# A nanobody against a Rhodobacterales iron chaperone

A tyrosine on a loop was the landmark of this site on an iron chaperone from Rhodobacterales, and both CDR1 and CDR3 of the starting nanobody reached it.

Target sequence: MSPKPTDIDSYIAAAPAHMRGALSDLRAALHADLAARGVAVDEVISYAMPGLRLPGRGPVVAGFAAWVRHCSFYPHSGGVIPLFADRIGARGHTKSALHFTPEDPIPSDLLHDMLTARLAEAGAI

Starting nanobody: QVKLEESGGGLVQAGGSLRLSCAASGSIDSITIVGWFRQAPGKEREFVADINLNLGITYYADSVKGRFTIYRDNYKNTVYLQMNSLKPEDTAVYYCNAKDYIDESDYWGQGTQVTVSS

The predicted pose of the binder on its target:
Amino acid sequence: MSPKPTDIDSYIAAAPAHMRGALSDLRAALHADLAARGVAVDEVISYAMPGLRLPGRGPVVAGFAAWVRHCSFYPHSGGVIPLFADRIGARGHTKSALHFTPEDPIPSDLLHDMLTARLAEAGAI
Amino acid sequence: QVKLEESGGGLVQAGGSLRLSCAASGSIDSITIVGWFRQAPGKEREFVADINLNLGITYYADSVKGRFTIYRDNYKNTVYLQMNSLKPEDTAVYYCNAKDYIDESDYWGQGTQVTVSS
Repeated sequence: MSPKPTDIDSYIAAAPAHMRGALSDLRAALHADLAARGVAVDEVISYAMPGLRLPGRGPVVAGFAAWVRHCSFYPHSGGVIPLFADRIGARGHTKSALHFTPEDPIPSDLLHDMLTARLAEAGAI
Repeated sequence: QVKLEESGGGLVQAGGSLRLSCAASGSIDSITIVGWFRQAPGKEREFVADINLNLGITYYADSVKGRFTIYRDNYKNTVYLQMNSLKPEDTAVYYCNAKDYIDESDYWGQGTQVTVSS
């Protein structure tokens, strides 16, 4: 039996093989975007899912997971994804999760704008 | 918010089987882990099994491995605990637990009694 993932590397290794690239790409895109803004984050496993947490016991501001038929991006807020309904297209979503796949990744400009909304909500910008 | 209702408990002879159900309702979009804990009289509540809903990965306490199986039915928003080869030591109140990553909160059901007679 595999142990429960304790870090993002082990989470991705436990994900379905065909989803691993999409998860790694999103992880890298999130770090690149945050670094370009000068926003520091810590990688965590929070409630069994990868997350990026603001330092100093701050909130999680971005997360992601693999599911059977898709991956999800989580801005960790029910107020972010609804702001972008006109740009999500046919992608599956809830108020707190935006679905993506290896064939249909989240565009970098949409990801950037969703992060902007979440960071503003969290007081980091 | 999230409401959990357990069912399926009862009295069973040693060696028998029961299936517990945990039905979730309310704002369940952000539930990532559902599991079972149990508490026998005079004992602390202990972990039994859980399932990670996004990866489908299951974990079991050593005392139940090979006898209990946790699984979900996404059609009914329900998680089941199949308990086989029951022993008197399995007698306890069984509680469903759900973890919500948005609220950063644990939710608990009211419990269902399982009694295994020898």

Residues are numbered sequentially along each chain, without an antibody numbering scheme. All structures and changes in binding described here were computed, and none was measured.

That tyrosine, target Y47, met binder T32, K99, Y101, E104 and S105. CDR3 also reached target Y74, H76 and S96, while CDR2 covered target K4, Y11, A15 and W67. Each step edited the working design, meaning the best design up to that point.

## Step 1: L55D

With L55D in CDR2, predicted binding was reduced, and the starting sequence remained the working design. The leucine had rested against target Y11 and A15, whereas the aspartate variant could not be placed reliably. A charged side chain probably suited this largely nonpolar patch poorly.

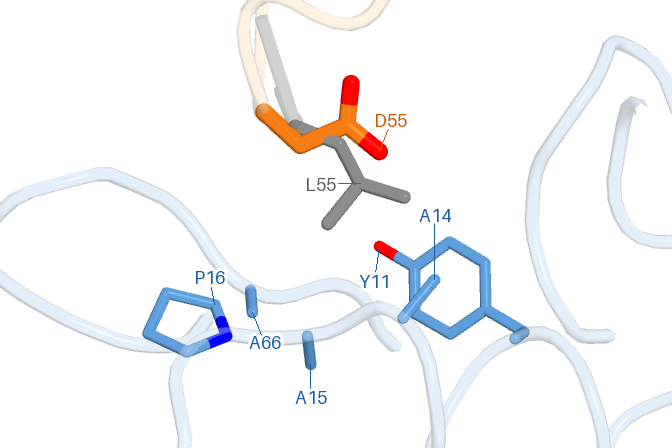
L55D is shown near target Y11, A14, A15, P16 and A66, with the variant laid onto the earlier pose (old side chain gray, new one orange, target residues blue). Only one of the repeated predictions is pictured each time, with dashes for its possible hydrogen bonds; the text counts only contacts that most of the models share.

## Step 2: I57G and S105E

Together, I57G in CDR2 and S105E in CDR3 were predicted to improve binding, and both entered the working design. The isoleucine had only grazed target A14, and the glycine made no consistent contact. Position 105 kept its backbone hydrogen bond to target Y47. Elsewhere, binder N54 gained packing against target Y11 and binder E104 a hydrogen bond to target S46, while binder Y59 left target K4. Glycine may have let CDR2 settle differently, but neither edit was tested alone.

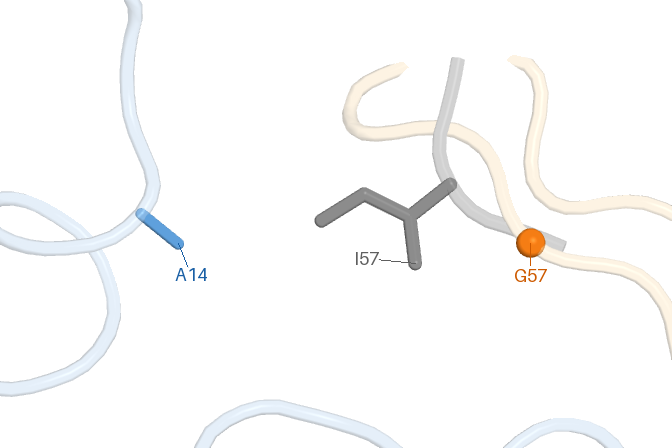
I57G is shown beside target A14.

## Step 3: L53A and L55Y

The CDR2 pair L53A and L55Y greatly reduced predicted binding and was dropped. Binder L53 had brushed target W67, and binder L55 had lain against target Y11 and A14. No dependable pose emerged for the variant. Tyrosine may have been too bulky beside the target helix, although shortening residue 53 could also have contributed.

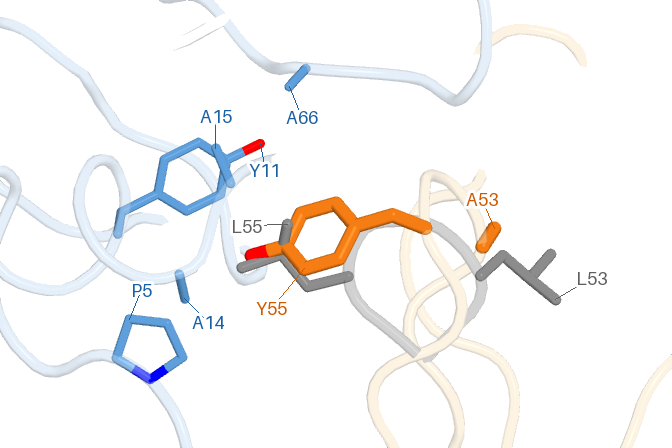
L55Y and L53A are shown with target P5, Y11, A14, A15 and A66.

## Step 4: N54D

N54D in CDR2 was predicted to impair binding severely, so asparagine stayed. It had formed hydrogen bonds to target Y11 and the backbone of target A66, while nestling among target Y11, M49 and W67. The variant's placement was uncertain. Aspartate has nearly the same shape, but it is charged and lacks the amide's hydrogen bond donor, and either difference could have been costly in such surroundings.

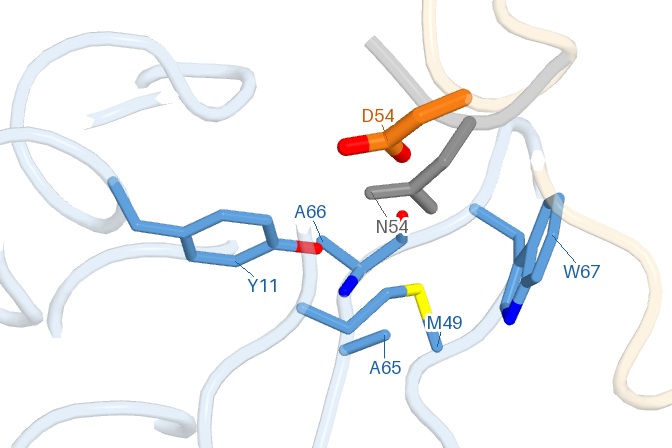
N54D is shown near target Y11, M49, A65, A66 and W67, with the variant laid onto the earlier pose.

## Step 5: I31S

After I31S in CDR1, predicted binding fell sharply, and the edit was discarded. The isoleucine had made only glancing contact with target W67, yet the serine variant had no reliable pose. The contacts did not explain so large an effect; the isoleucine may have supported the binder's own loops.

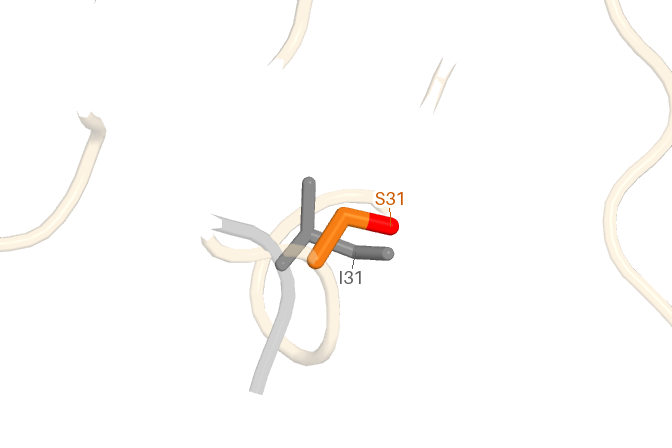
I31S is shown with no target residue close enough to be drawn.

## Step 6: Y101V and I102F

Combining Y101V and I102F in CDR3 strongly reduced predicted binding, and neither was kept. Binder Y101 had touched target S46, Y47, M49, Y74 and H76, with hydrogen bonds to H76 and the backbone of target P50. Binder I102 had sat against target Y74, H76 and S96. The variant could not be positioned with confidence. Loss of the well-connected tyrosine was a plausible cause, but could not be separated from the added bulk next to it.

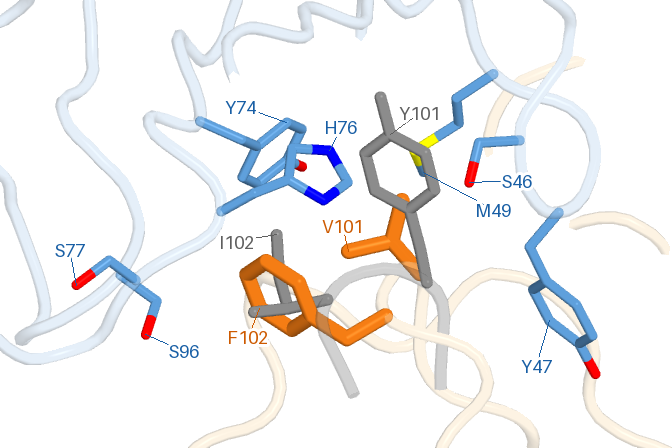
Y101V and I102F are shown with target S46, Y47, M49, Y74, H76, S77 and S96.

## Step 7: N52A

N52A in CDR2 improved predicted binding and joined the working design. The asparagine had scarcely reached target A48, whereas the alanine lay against target K4 in a shifted pose. Binder I33 gained contact with target Y47, and binder L53 with target W67. The hydrogen bond from binder N54 to the target backbone moved from A66 to A48. Contacts of binder Y59 with target M1 and binder Y101 with target S46 were lost. The smaller side chain seemed to allow a better overall fit.

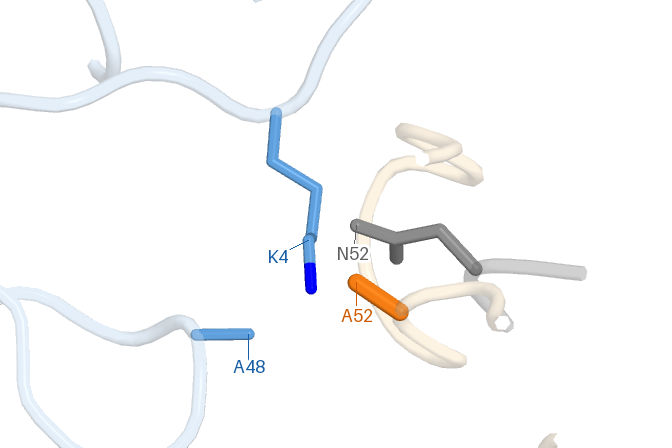
N52A is shown with target K4 and A48.

## Step 8: L55E

Predicted binding was much reduced by L55E, which was set aside. The leucine had by now occupied a patch formed by target Y11, A14, A15 and A66, and the glutamate variant found no convincing pose. As with aspartate, the likely problem was taking a carboxylate out of water with no positive partner in the patch.

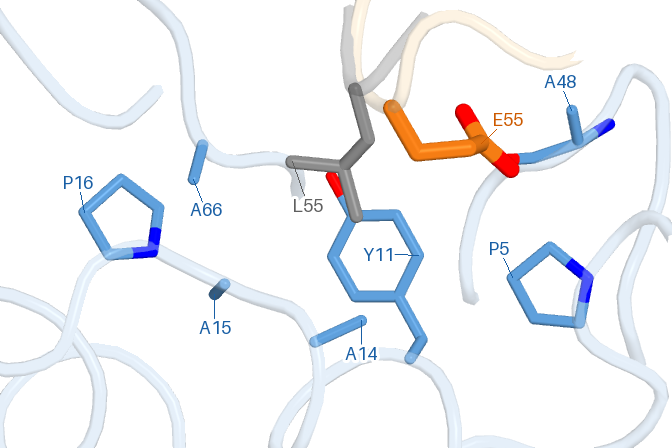
L55E is shown with target residues including Y11, A14, A15 and A66.

## Step 9: L53R and I102Y

L53R in CDR2 with I102Y in CDR3 was predicted to impair binding greatly, leaving the working design as it was. Binder L53 had leaned on target W67, and binder I102 on target H76, S77 and S96. The new pose was too uncertain to interpret. Both edits put larger, more polar residues in place of aliphatic ones, and either could have been responsible.

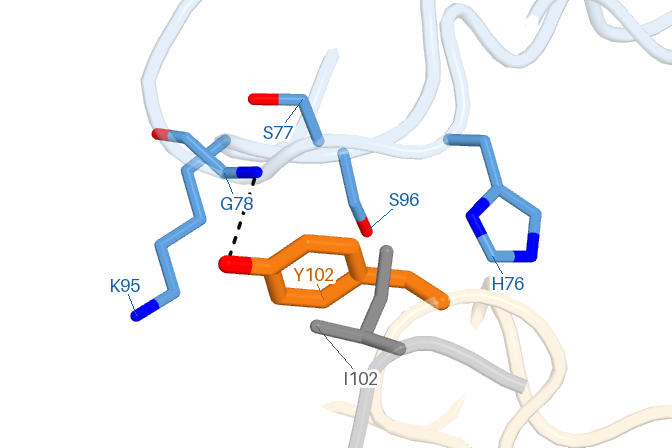
I102Y is shown with target H76, S77, G78, K95 and S96.

## Step 10: I102L

With I102L in CDR3, predicted binding was improved, and leucine was carried forward. It met the same target residues as isoleucine, H76, S77 and S96, so the contacts alone did not account for the gain. Moving the branch one carbon farther from the backbone may have given a closer fit against these loops.

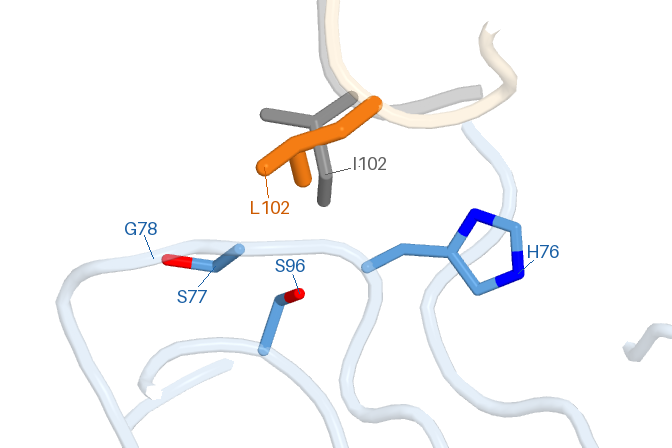
I102L is shown with target H76, S77, G78 and S96.

## Step 11: G56L

G56L in CDR2 brought a large reduction in predicted binding and was not retained. The glycine had skimmed target S2, and the leucine found no lasting partner. Binder T58 lost its backbone hydrogen bonds with the backbone of target S2 and K4, and binder Y59 replaced binder A52 against K4. A side chain here probably disturbed the loop shape that aligned CDR2 with the target's N-terminus.

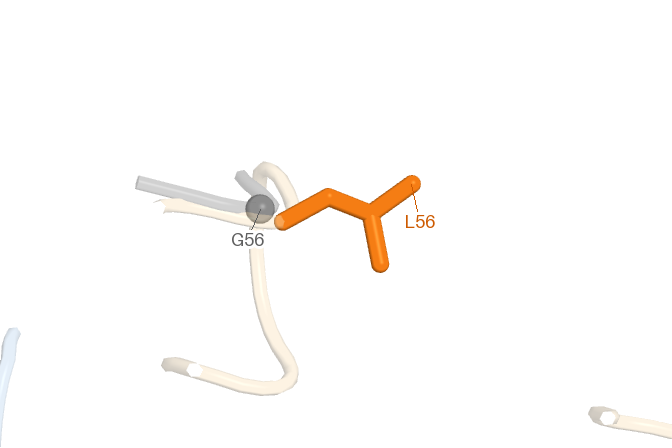
G56L is shown with no target residue near enough to appear.

## Step 12: Y101H

Y101H in CDR3 was predicted to impair binding, and tyrosine remained. Histidine preserved the contacts with target Y47, M49, Y74 and H76, but lacked the tyrosine's hydrogen bonds to the side chain and backbone of target S96. Binder E104 also lost its packing against target Y47. The shorter ring apparently fitted the site without reaching the serine.

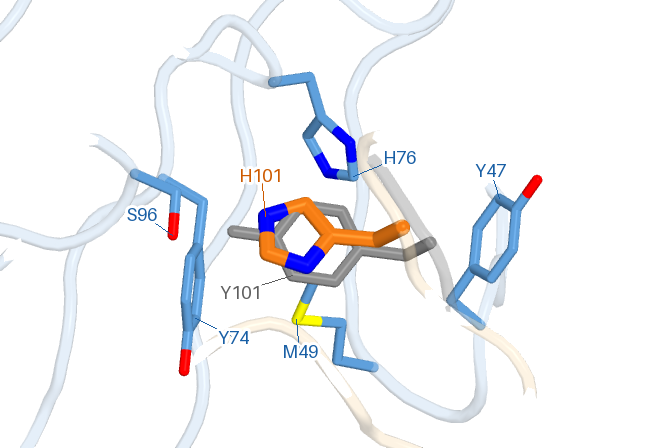
Y101H is shown with target Y47, M49, Y74, H76 and S96.

## Step 13: L55F

L55F reduced predicted binding steeply and was rejected. Where leucine had met target Y11, A14, A15 and A66, phenylalanine met target P16, A66, W67 and V68. Binder A52 lost target K4, binder Y101 lost a hydrogen bond to target S96, and binder L102 parted from that serine. Hydrophobicity alone was evidently insufficient: the ring seemed too large for the leucine's place, with effects extending to CDR3.

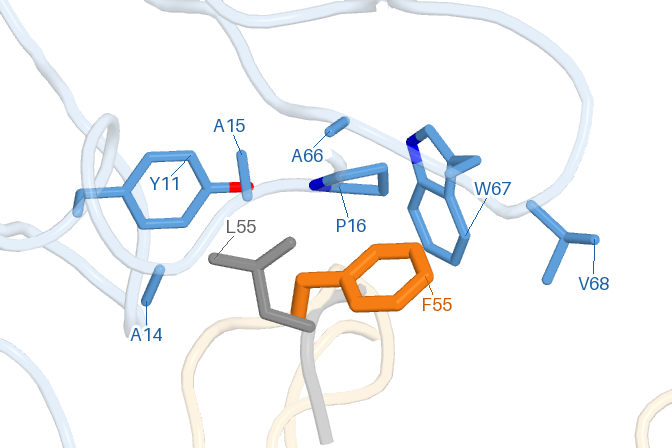
L55F is shown with target Y11, A14, A15, P16, A66, W67 and V68.

## Step 14: G57P

G57P in CDR2 was predicted to impair binding heavily, so glycine stayed. The glycine had lightly touched target S2, P3 and K4, while proline held no stable contact. Binder A52, N54 and L55 lost packing against target K4, Y11 and A14, respectively, and binder Y59 returned to K4. Proline's restricted backbone probably distorted the loop.

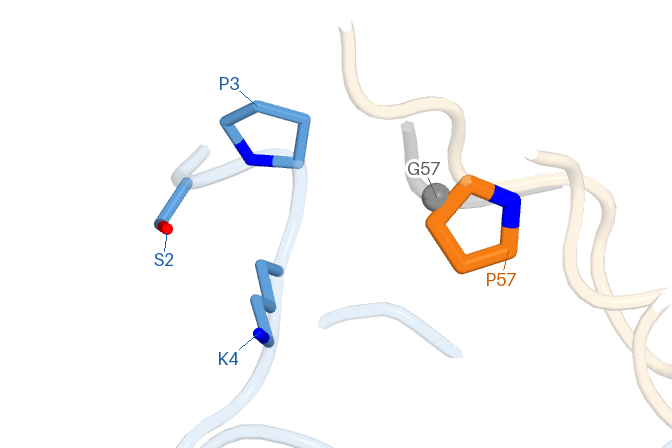
G57P is shown with target S2, P3 and K4.

## Step 15: Y101M

Under Y101M, predicted binding was reduced, and the edit was left out. Methionine still reached target Y47, Y74 and H76, but gave up target M49 and the hydrogen bonds to target S96. Binder T32 exchanged its hydrogen bond to target Y47 for packing, binder E104 lost Y47, and binder L102 traded target H76 for G78. As with histidine, the result suggested that the tyrosine's hydroxyl added something that packing could not supply.

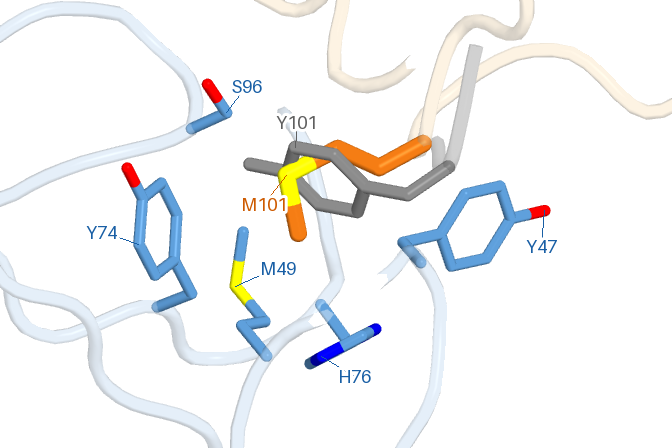
Y101M is shown with target Y47, M49, Y74, H76 and S96.

## Step 16: L102V

L102V greatly reduced predicted binding, and the working design kept leucine. In place of the leucine's packing against target H76, S77 and S96, valine only brushed target G78 and S96. A new hydrogen bond from binder S30 to target S96 and new packing of binder T32 against target Y47 did not compensate. Valine was probably too short for a surface that both leucine and isoleucine had reached.

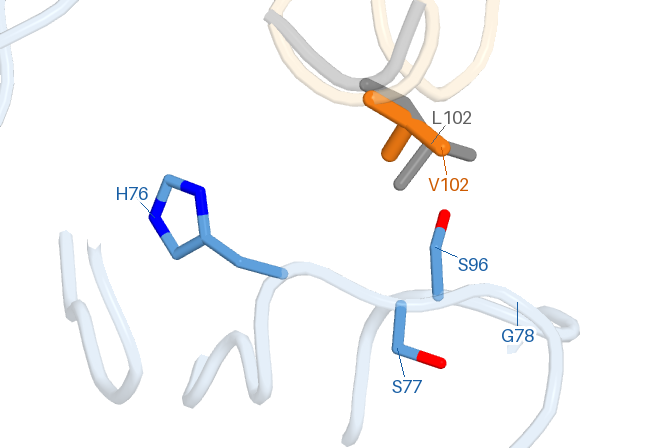
L102V is shown with target H76, S77, G78 and S96.

## Step 17: D50R and E104G

D50R in CDR2 and E104G in CDR3 were together predicted to impair binding severely, and both were dropped. Binder D50 had formed a salt bridge with target K4, and binder E104 had rested on target Y47. No trustworthy pose was obtained. Arginine would be expected to repel the lysine, and glycine removed a side chain beside the tyrosine, but their shares of the loss were unknown.

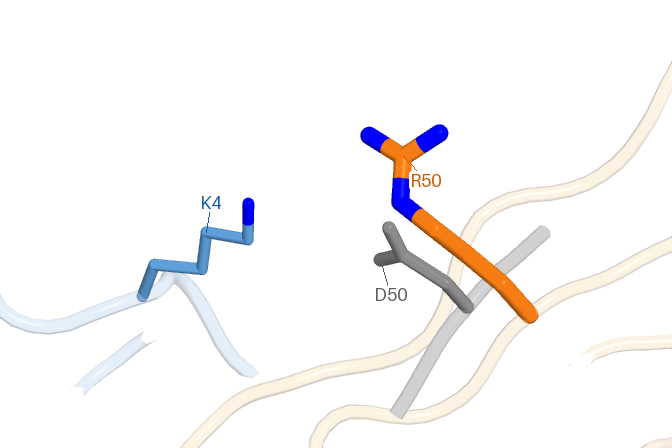
D50R is shown with target K4.

## Step 18: K99V and E104M

With K99V and E104M in CDR3, predicted binding was sharply reduced, and neither was adopted. Both original residues had lain against target Y47, and the variant's binding mode was unresolved. Valine may have lacked the lysine's reach, or removing the two charges may have altered the loop; the paired edit could not distinguish these.

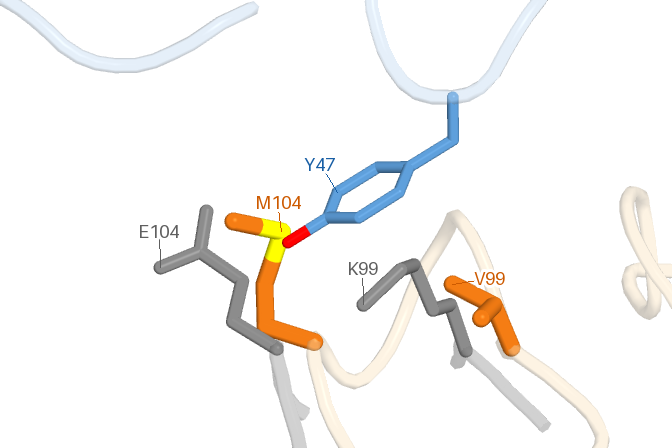
K99V and E104M are shown with target Y47.

## The final design and what the target favored

The best design was the one from step 10, carrying N52A, I57G, I102L and S105E. Its predicted binding was greatly improved over the start, and its interface was modelled with confidence.

Final nanobody: QVKLEESGGGLVQAGGSLRLSCAASGSIDSITIVGWFRQAPGKEREFVADIALNLGGTYYADSVKGRFTIYRDNYKNTVYLQMNSLKPEDTAVYYCNAKDYLDEEDYWGQGTQVTVSS

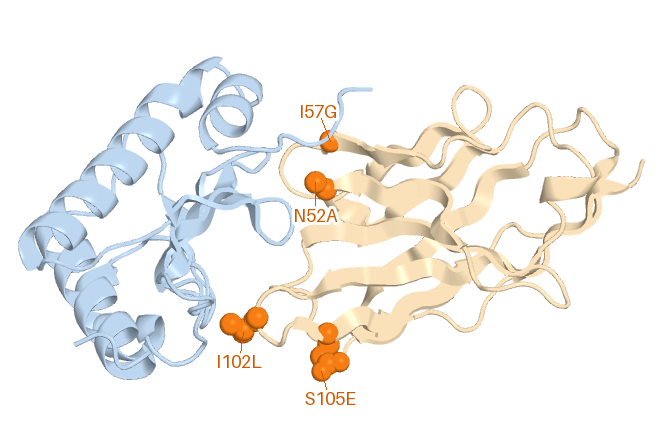
The whole final complex is shown with the target pale blue, the binder pale orange and the side chains that differ from the start as orange spheres.

In CDR3, the predictions favored tyrosine at binder position 101, which lay among target Y47, M49, Y74 and H76 and hydrogen bonded to target S96. At 102 they preferred leucine to isoleucine, and strongly to valine. Binder T32, I33, K99 and E104 completed the setting of target Y47, though none was edited alone.

In CDR2, they favored a neutral amide at 54 and leucine at 55, against the nonpolar patch around target Y11. Small residues suited the surrounding positions, with alanine at 52 and glycines at 56 and 57, in a loop that paired the backbone of binder T58 with the target's N-terminus. Binder D50 supplied a charge partner for target K4, and binder L53 covered target W67.

The predictions argued against negative charge at binder positions 54 and 55, an aromatic ring at 55, bulk at 56, proline at 57 and serine in place of I31. Edits at 50, 53, 99 and 104, and aromatic rings at 102, fared badly only in pairs, so the case against each of them alone remained open.